# Recognizing a mixed surface on a Streptomyces DUF4913 protein

A surface that mixes oily side chains, acids and exposed backbone poses a chemical problem: a partner must cover the nonpolar parts while compensating the polar groups it strips of water. The target here, a DUF4913 domain-containing protein from Streptomyces, presents such a surface to a 94-residue minibinder. All structures and binding effects are computational predictions, with no experimental measurement behind them.

Target sequence: MHAATDEEAVRDEETRASLIFPSVEEFVTEYLSAVVHRRTDDGSHVWCPDWWAHAEAVARLTALWRAFEYLSSDPALGMSNWWLHHADPHLAVLLDPHGPFHACGPHHGHQERPPALPVTSAPPGHFDHPAFSLADEDPFRDLPLDLPTS

Starting binder: MSNEERLRALVEEFARRVAEHGFEKTKEYIEEKVEELTLEEMFMVMAKTRNRLREMVESGEYEKYGVSREEMYKIIRAVGKLFVRQMIARIQRQ

Structure prediction before any mutation:
């Protein structure tokens, strides 16, 4: 248990040390900004210079960065896969004039966030089925079941 | 030599040089050879070189060069960063 966890920690540290961009911030500022050029002055696209202040943008760009690092190991299809299946869909959402940056602009900067999606609590037990929860407790774990051992 | 054979030879030579001599002593050689490549070839060679270096780590082959595992992973990063910077520079020249 601890020995396997220690080996996982060492492998994780080594993997992180080999990343082209060790952080989402470096990925966005050194790569994405350099290769993605869009019109943001005519209403067709929107971008916020303080992208890091938008929770959805951070989540999407982090996922995009992790996909970039993973796909950089695929010499045949990595570049195409990354653009078609990861970059294009995320950028379409982020640059949409009605998307997460809708109130912002490259000139006037970051503006107030739109309100969070409202949520209410589900009734207790509503999501207990294993299709909806992978909690570490199995409700059948302690069920006394005498199965044949032959 | 076919183009595929040329690219394979570059991958092996890049991997050997960075493991044997380190990234800094190999950097200019990579930069020179990369100028002969297309953007597609640059990405392919980057991916293959980094994969070859990972294979050296997994197999223990890197040990014959006197390089630590930690240094190998730093080299893998540095190679990737160099290639990406070269690809960006090529794109921006268009």

The binder's helix 3 lies mainly against target residues Ser72 to Met79, while its helix 5 runs from target Glu14, past Ile20 and Phe21, to Ala34. Each step makes replacements in the parent sequence, meaning the best design so far.

## Contacts around target Ser18 and Ile20

Step 1. Following R50L, Y73H and K74M, the binder is predicted to bind much less tightly. In the parent, binder Arg50 hydrogen-bonds to the backbone of target Ser18 and rests on Ile20, Tyr73 covers target Glu14 and Ser18, and Lys74 has no steady partner. Leucine cannot supply that hydrogen bond, which may matter, but the variant yields no reliable complex to inspect.

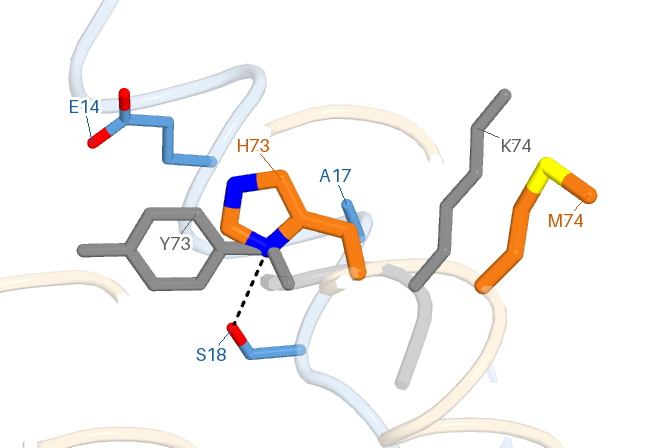
Y73H and K74M near target Glu14, Ala17 and Ser18, with old side chains gray, new ones orange and target residues blue. These views use one predicted model apiece and draw its polar contacts as dashes; the text counts only contacts that most of the models share.

Step 2. The binder with A47S, Y73F and K81R is a stronger predicted hit and becomes the parent sequence. Ser47 retains alanine's contact with target Pro75 and adds hydrogen bonds to the backbone of Ser72, Ser73 and Asp74. Phe73 covers the same residues as tyrosine. Arg81 gives up lysine's contacts with target Glu26 and Phe21, keeps the Glu30 salt bridge and gains a hydrogen bond to the Ile20 backbone. Satisfying exposed backbone plausibly helps, though no single replacement can be credited.

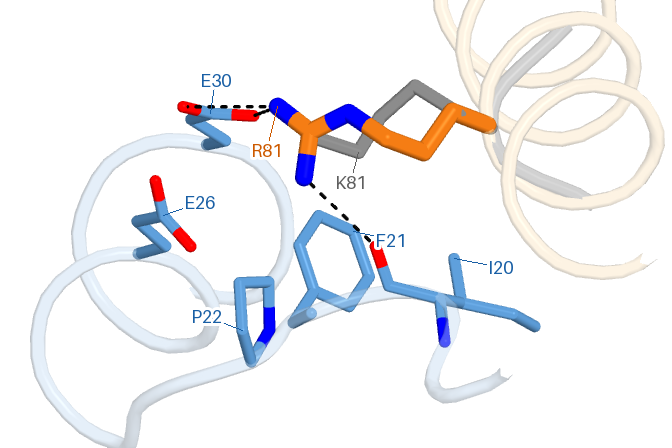
K81R beside target Ile20, Phe21, Pro22, Glu26 and Glu30.

Step 3. For F43I, R69M, R77A and R81F, the computed outcome is far looser binding, with no dependable placement on the target. Binder Phe43 loses the ring that lies on target Ser72, Gly78 and Met79, and Arg77 the long chain that spans Ala17, Ser18 and Pro22. Losing the salt bridges from Arg69 to target Glu14 and from Arg81 to Glu30 probably adds to the cost.

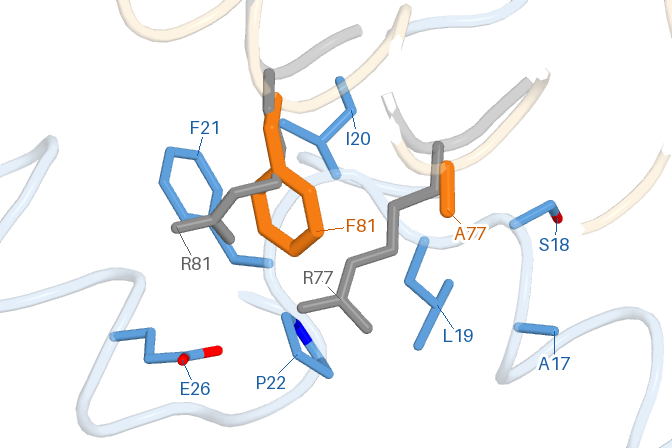
R77A and R81F, overlaid on the parent's pose, near target Ala17 to Pro22 and Glu26.

## Contacts with target Ser73 and Tyr31

Step 4. Following F43I, N51R, R54G and I91L, the binder is expected to hold far less tightly, and its position becomes uncertain. Binder Asn51 normally hydrogen-bonds to the backbone of target Ser73, whereas Arg54 and Ile91 only graze Ser73 and Val35. Arginine may be too long to replace the asparagine, and glycine tends to destabilize helices.

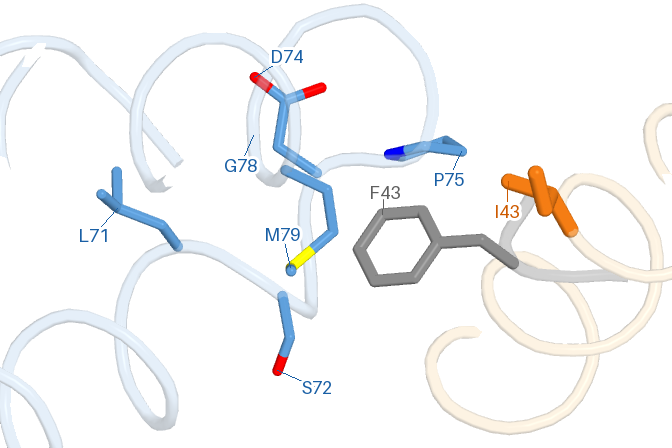
F43I against target Leu71, Ser72, Asp74, Pro75, Gly78 and Met79.

Step 5. The binder with R50V and I88H is a much weaker predicted hit, lacking a credible bound arrangement. Valine, like leucine earlier, cannot reproduce Arg50's bond to the target backbone. Histidine puts a polar ring where binder Ile88 meets target Tyr31 and Ala34, a patch that presumably prefers hydrocarbon.

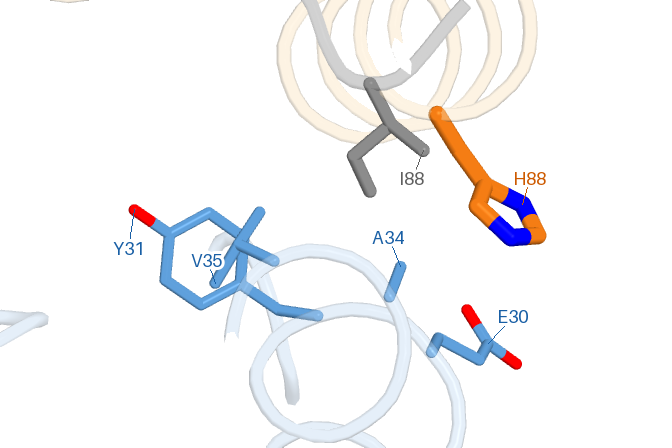
I88H near target Glu30, Tyr31, Ala34 and Val35.

Step 6. With K48S, N51Q, I76V and R77N, modelled binding is far looser and no clear pose emerges. Shorter side chains replace binder Lys48 on target Pro75, Ile76 on Ser18 and Arg77 along Ala17, Ser18 and Pro22. Glutamine extends the amide that bonds to target Ser73. Similar chemistry at a different reach may not preserve these contacts.

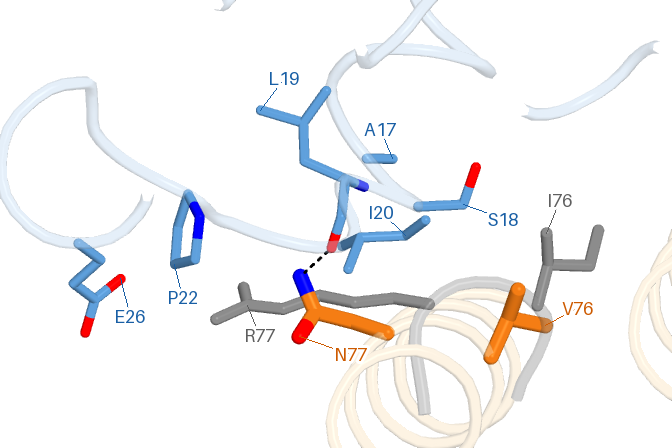
R77N and I76V near target Ala17 to Ile20, Pro22 and Glu26.

## The surface around target Pro75

Step 7. Following V11A, F43W, M44W and Q92N, the binder is predicted to bind more tightly, and this becomes the parent sequence. Trp43 keeps phenylalanine's contacts, extends to target Phe68 and Pro75, and hydrogen-bonds to the Asp74 backbone. An indole suits such a spot, offering both a broad face and an NH donor. Trp44 settles on target Pro75, which methionine only brushed. Asn92 hydrogen-bonds to target His37 and the Ala34 backbone, where glutamine made scant contact. Position 11 stays outside the interface.

Elsewhere, binder Glu40 and Ile91 gain contact with target Met79 and Val35, Met46 eases off Ile20, and Ser47 trades its bond to Ser73 for packing. The benefit belongs to the replacements as a group.

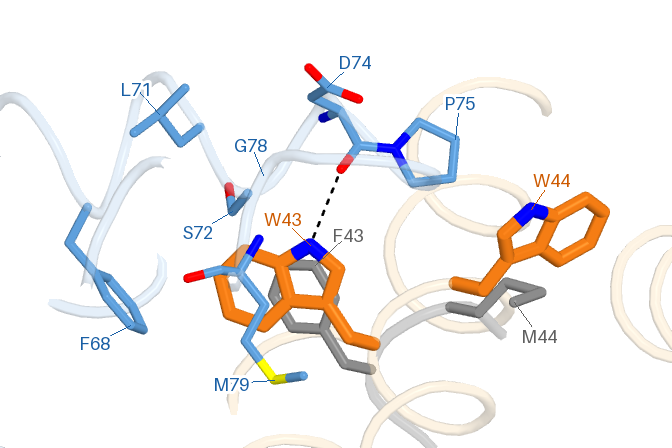
F43W and M44W against target Phe68, Leu71, Ser72, Asp74, Pro75, Gly78 and Met79.

Step 8. The binder with S47P and V84I is a far weaker predicted hit, with no trustworthy complex. Proline removes the hydroxyl available to the backbone of target Ser72 and may distort helix 3. Isoleucine could crowd the space that binder Val84 fills among target Ile20, Phe21 and Tyr31.

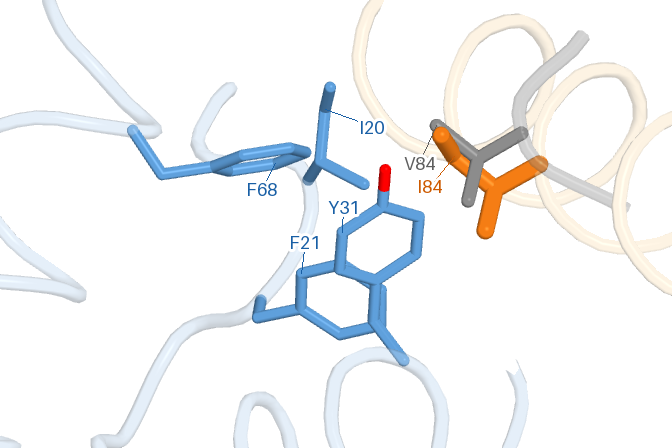
V84I among target Ile20, Phe21, Tyr31 and Phe68.

Step 9. For K48F and N51H, the computed outcome is much looser binding. Neither ring finds a steady partner, so binder Lys48's contact with target Pro75 and Asn51's bond to the Ser73 backbone both disappear. Binder Arg81 gains target Phe21, but Ile91 loses Val35. Added aromatic surface apparently offers little unless it meets the target.

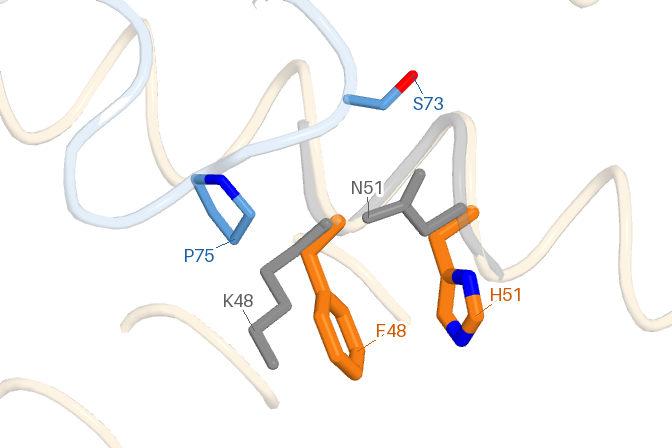
N51H and K48F beside target Ser73 and Pro75.

## Binder Arg77 and its surroundings

Step 10. Following I76A, R77Y, G80E and N92I, the binder is expected to bind much less tightly, and cannot be placed with confidence. In this parent, Arg77 hydrogen-bonds to the backbone of target Arg16, Ala17 and Leu19, an arrangement tyrosine is unlikely to match. Alanine shortens the side chain facing target Ser18, glutamate brings charge near Ile20, and isoleucine cannot make Asn92's hydrogen bonds.

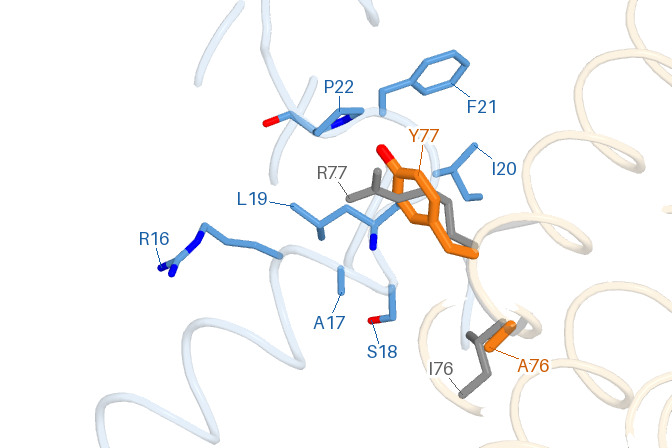
R77Y and I76A, overlaid on the parent's pose, near target Arg16 to Pro22.

Step 11. The binder with W43A, S47W and R77D is a much weaker predicted hit, again without a settled pose. Alanine removes the indole, while tryptophan probably overfills Ser47's place against target Ser72, Ser73 and Pro75. Aspartate presents hydrogen-bond acceptors to target carbonyls that need donors.

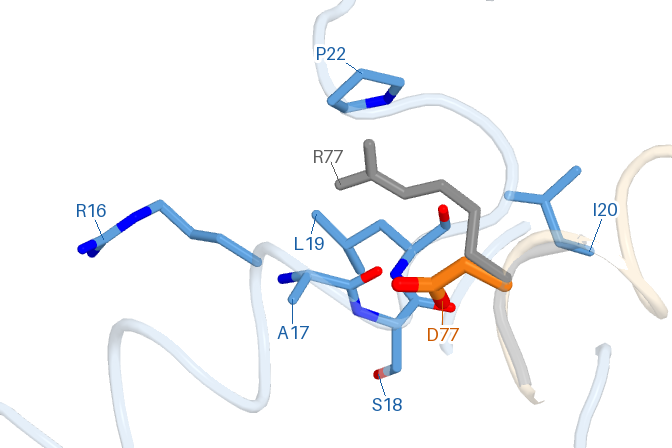
R77D, overlaid on the parent's pose, near target Arg16 to Ile20 and Pro22.

Step 12. With M46K, R77Y, G80S and V84A, modelled binding is far looser and the pose is unresolved. Binder Met46 and Gly80 lie only lightly against target Ile20. The likelier costs are the loss of Arg77's backbone bonds and the gap alanine would leave beside target Ile20, Phe21 and Tyr31.

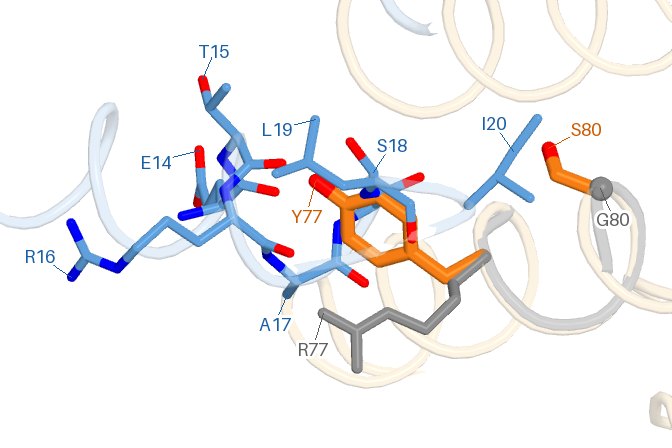
R77Y and G80S, overlaid on the parent's pose, near target Glu14 to Ile20.

Step 13. Following S68P and Q86R, the binder is predicted to bind more tightly and becomes the parent sequence. Neither position touches the target steadily, before or after. Binder Arg69 even loses packing against target Glu14, though their salt bridge persists. Proline might stiffen the binder's loop, but the contacts do not explain the gain.

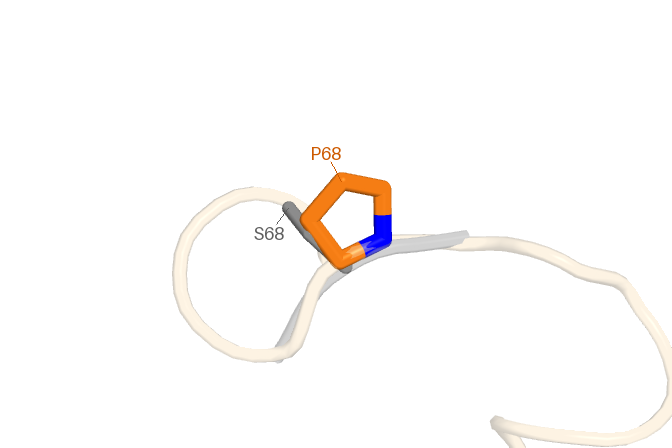
S68P, with no target residue close enough to be drawn.

## Contacts with target Met79 and Glu30

Step 14. The binder with W43D, S47A and F73Y is a far weaker predicted hit. Of the indole's partners, Asp43 retains only target Met79, and Ala47 cannot bond to the Ser72 backbone. Binder Glu40 loses target Met79, and Arg50 its bond to Ser72. Tyr73 gives up target Ser18 but hydrogen-bonds to Glu14, while binder Arg54 bonds to Ser73 and Met46 regains Ile20. These additions seem unable to offset the uncovered surface.

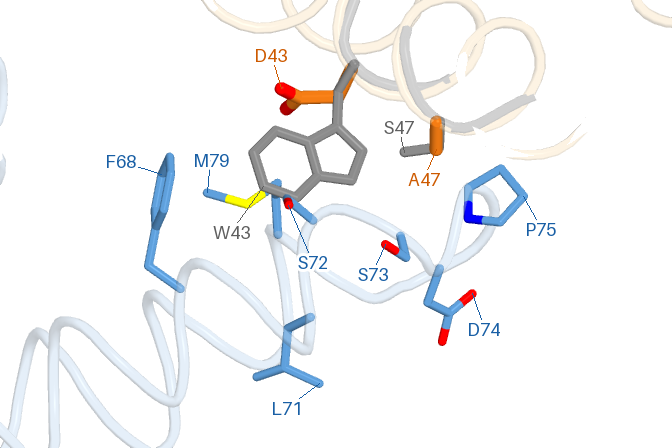
W43D and S47A near target Phe68, Leu71 to Pro75 and Met79.

Step 15. For R69Q, I76L, R81I and I91V, the computed outcome is much looser binding. Leu76 and Val91 preserve the contacts with target Ser18 and Val35. However, Gln69 forfeits the Glu14 salt bridge, and Ile81 loses both the Glu30 salt bridge and the bond to the Ile20 backbone. Binder Arg50 also releases target Ser72. The lost charge pairing is a plausible cause.

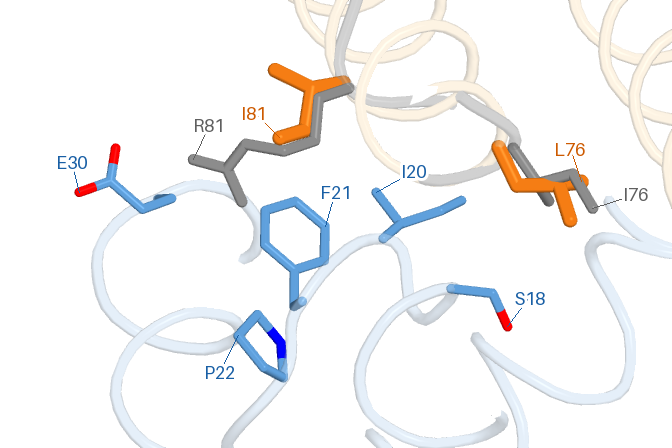
R81I and I76L near target Ser18, Ile20, Phe21, Pro22 and Glu30.

Step 16. Following W43S and R81K, the binder is expected to hold far less tightly. Lys81 loses the backbone bond to target Ile20 but restores its original contacts, pairing with Glu26 and Glu30. Ser43 merely skims target Met79, and neighboring binder Glu40, Ser47 and Arg50 shed contacts, although Met46 regains Ile20. The missing indole looks like the larger loss.

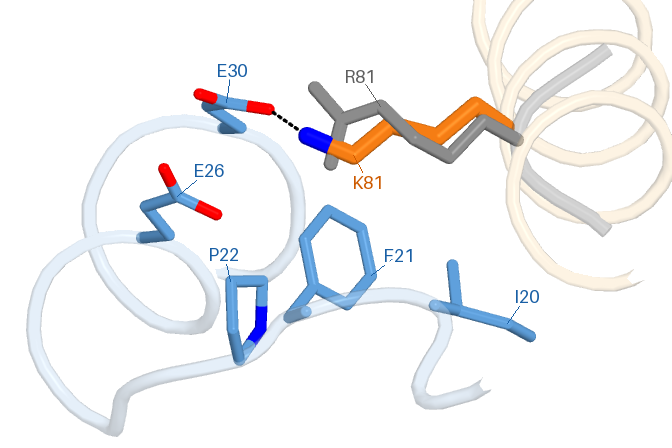
R81K beside target Ile20, Phe21, Pro22, Glu26 and Glu30.

Step 17. The binder with W43D, S47A, F73Y and N92Q is a much weaker predicted hit. Positions 43 and 47 lose the same contacts as in step 14, while Tyr73 bonds to target Glu14 and this time keeps Ser18. Gln92 loses the bonds to target Ala34 and His37, suggesting that the shorter amide fits better. Its separate cost is unclear, since the other replacements fare badly without it.

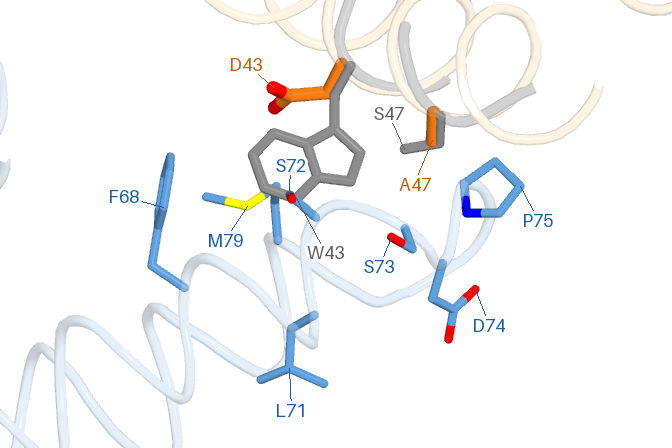
W43D and S47A in the variant carrying N92Q, near target Phe68, Leu71 to Pro75 and Met79.

## What the site asks of a binder

The best design is the product of step 13, carrying V11A, F43W, M44W, A47S, S68P, Y73F, K81R, Q86R and Q92N. It has a confidently modelled interface and is predicted to bind far better than the starting binder.

Final binder: MSNEERLRALAEEFARRVAEHGFEKTKEYIEEKVEELTLEEMWWVMSKTRNRLREMVESGEYEKYGVPREEMFKIIRAVGRLFVRRMIARINRQ

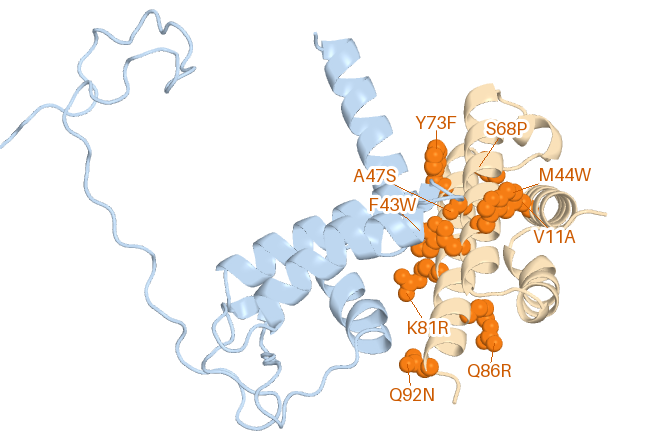
The final complex, with the target pale blue, the binder pale orange and side chains that differ from the start as orange spheres.

Because replacements come in groups, preferences at individual positions are inferences. On binder helix 3, the predictions favor tryptophan at 43 and 44 to cover the surface around target Pro75. They also favor side chains able to bond to exposed target backbone: a small serine at 47, arginine at 50 and asparagine at 51.

On binder helix 5, they favor arginine at 77 for the backbone from target Arg16 to Leu19, and positive charges at 69 and 81 opposite Glu14 and Glu30. Phenylalanine at 73 and isoleucine at 76 cover target Ser18, valine at 84 and isoleucine at 88 fit the nonpolar patch around Tyr31, and asparagine at 92 reaches Ala34 and His37.

The predictions argue against shrinking binder position 43, putting proline or bulk at 47, resizing Val84, placing rings at 48 and 51, and removing the positive charge at 50, 69, 77 or 81.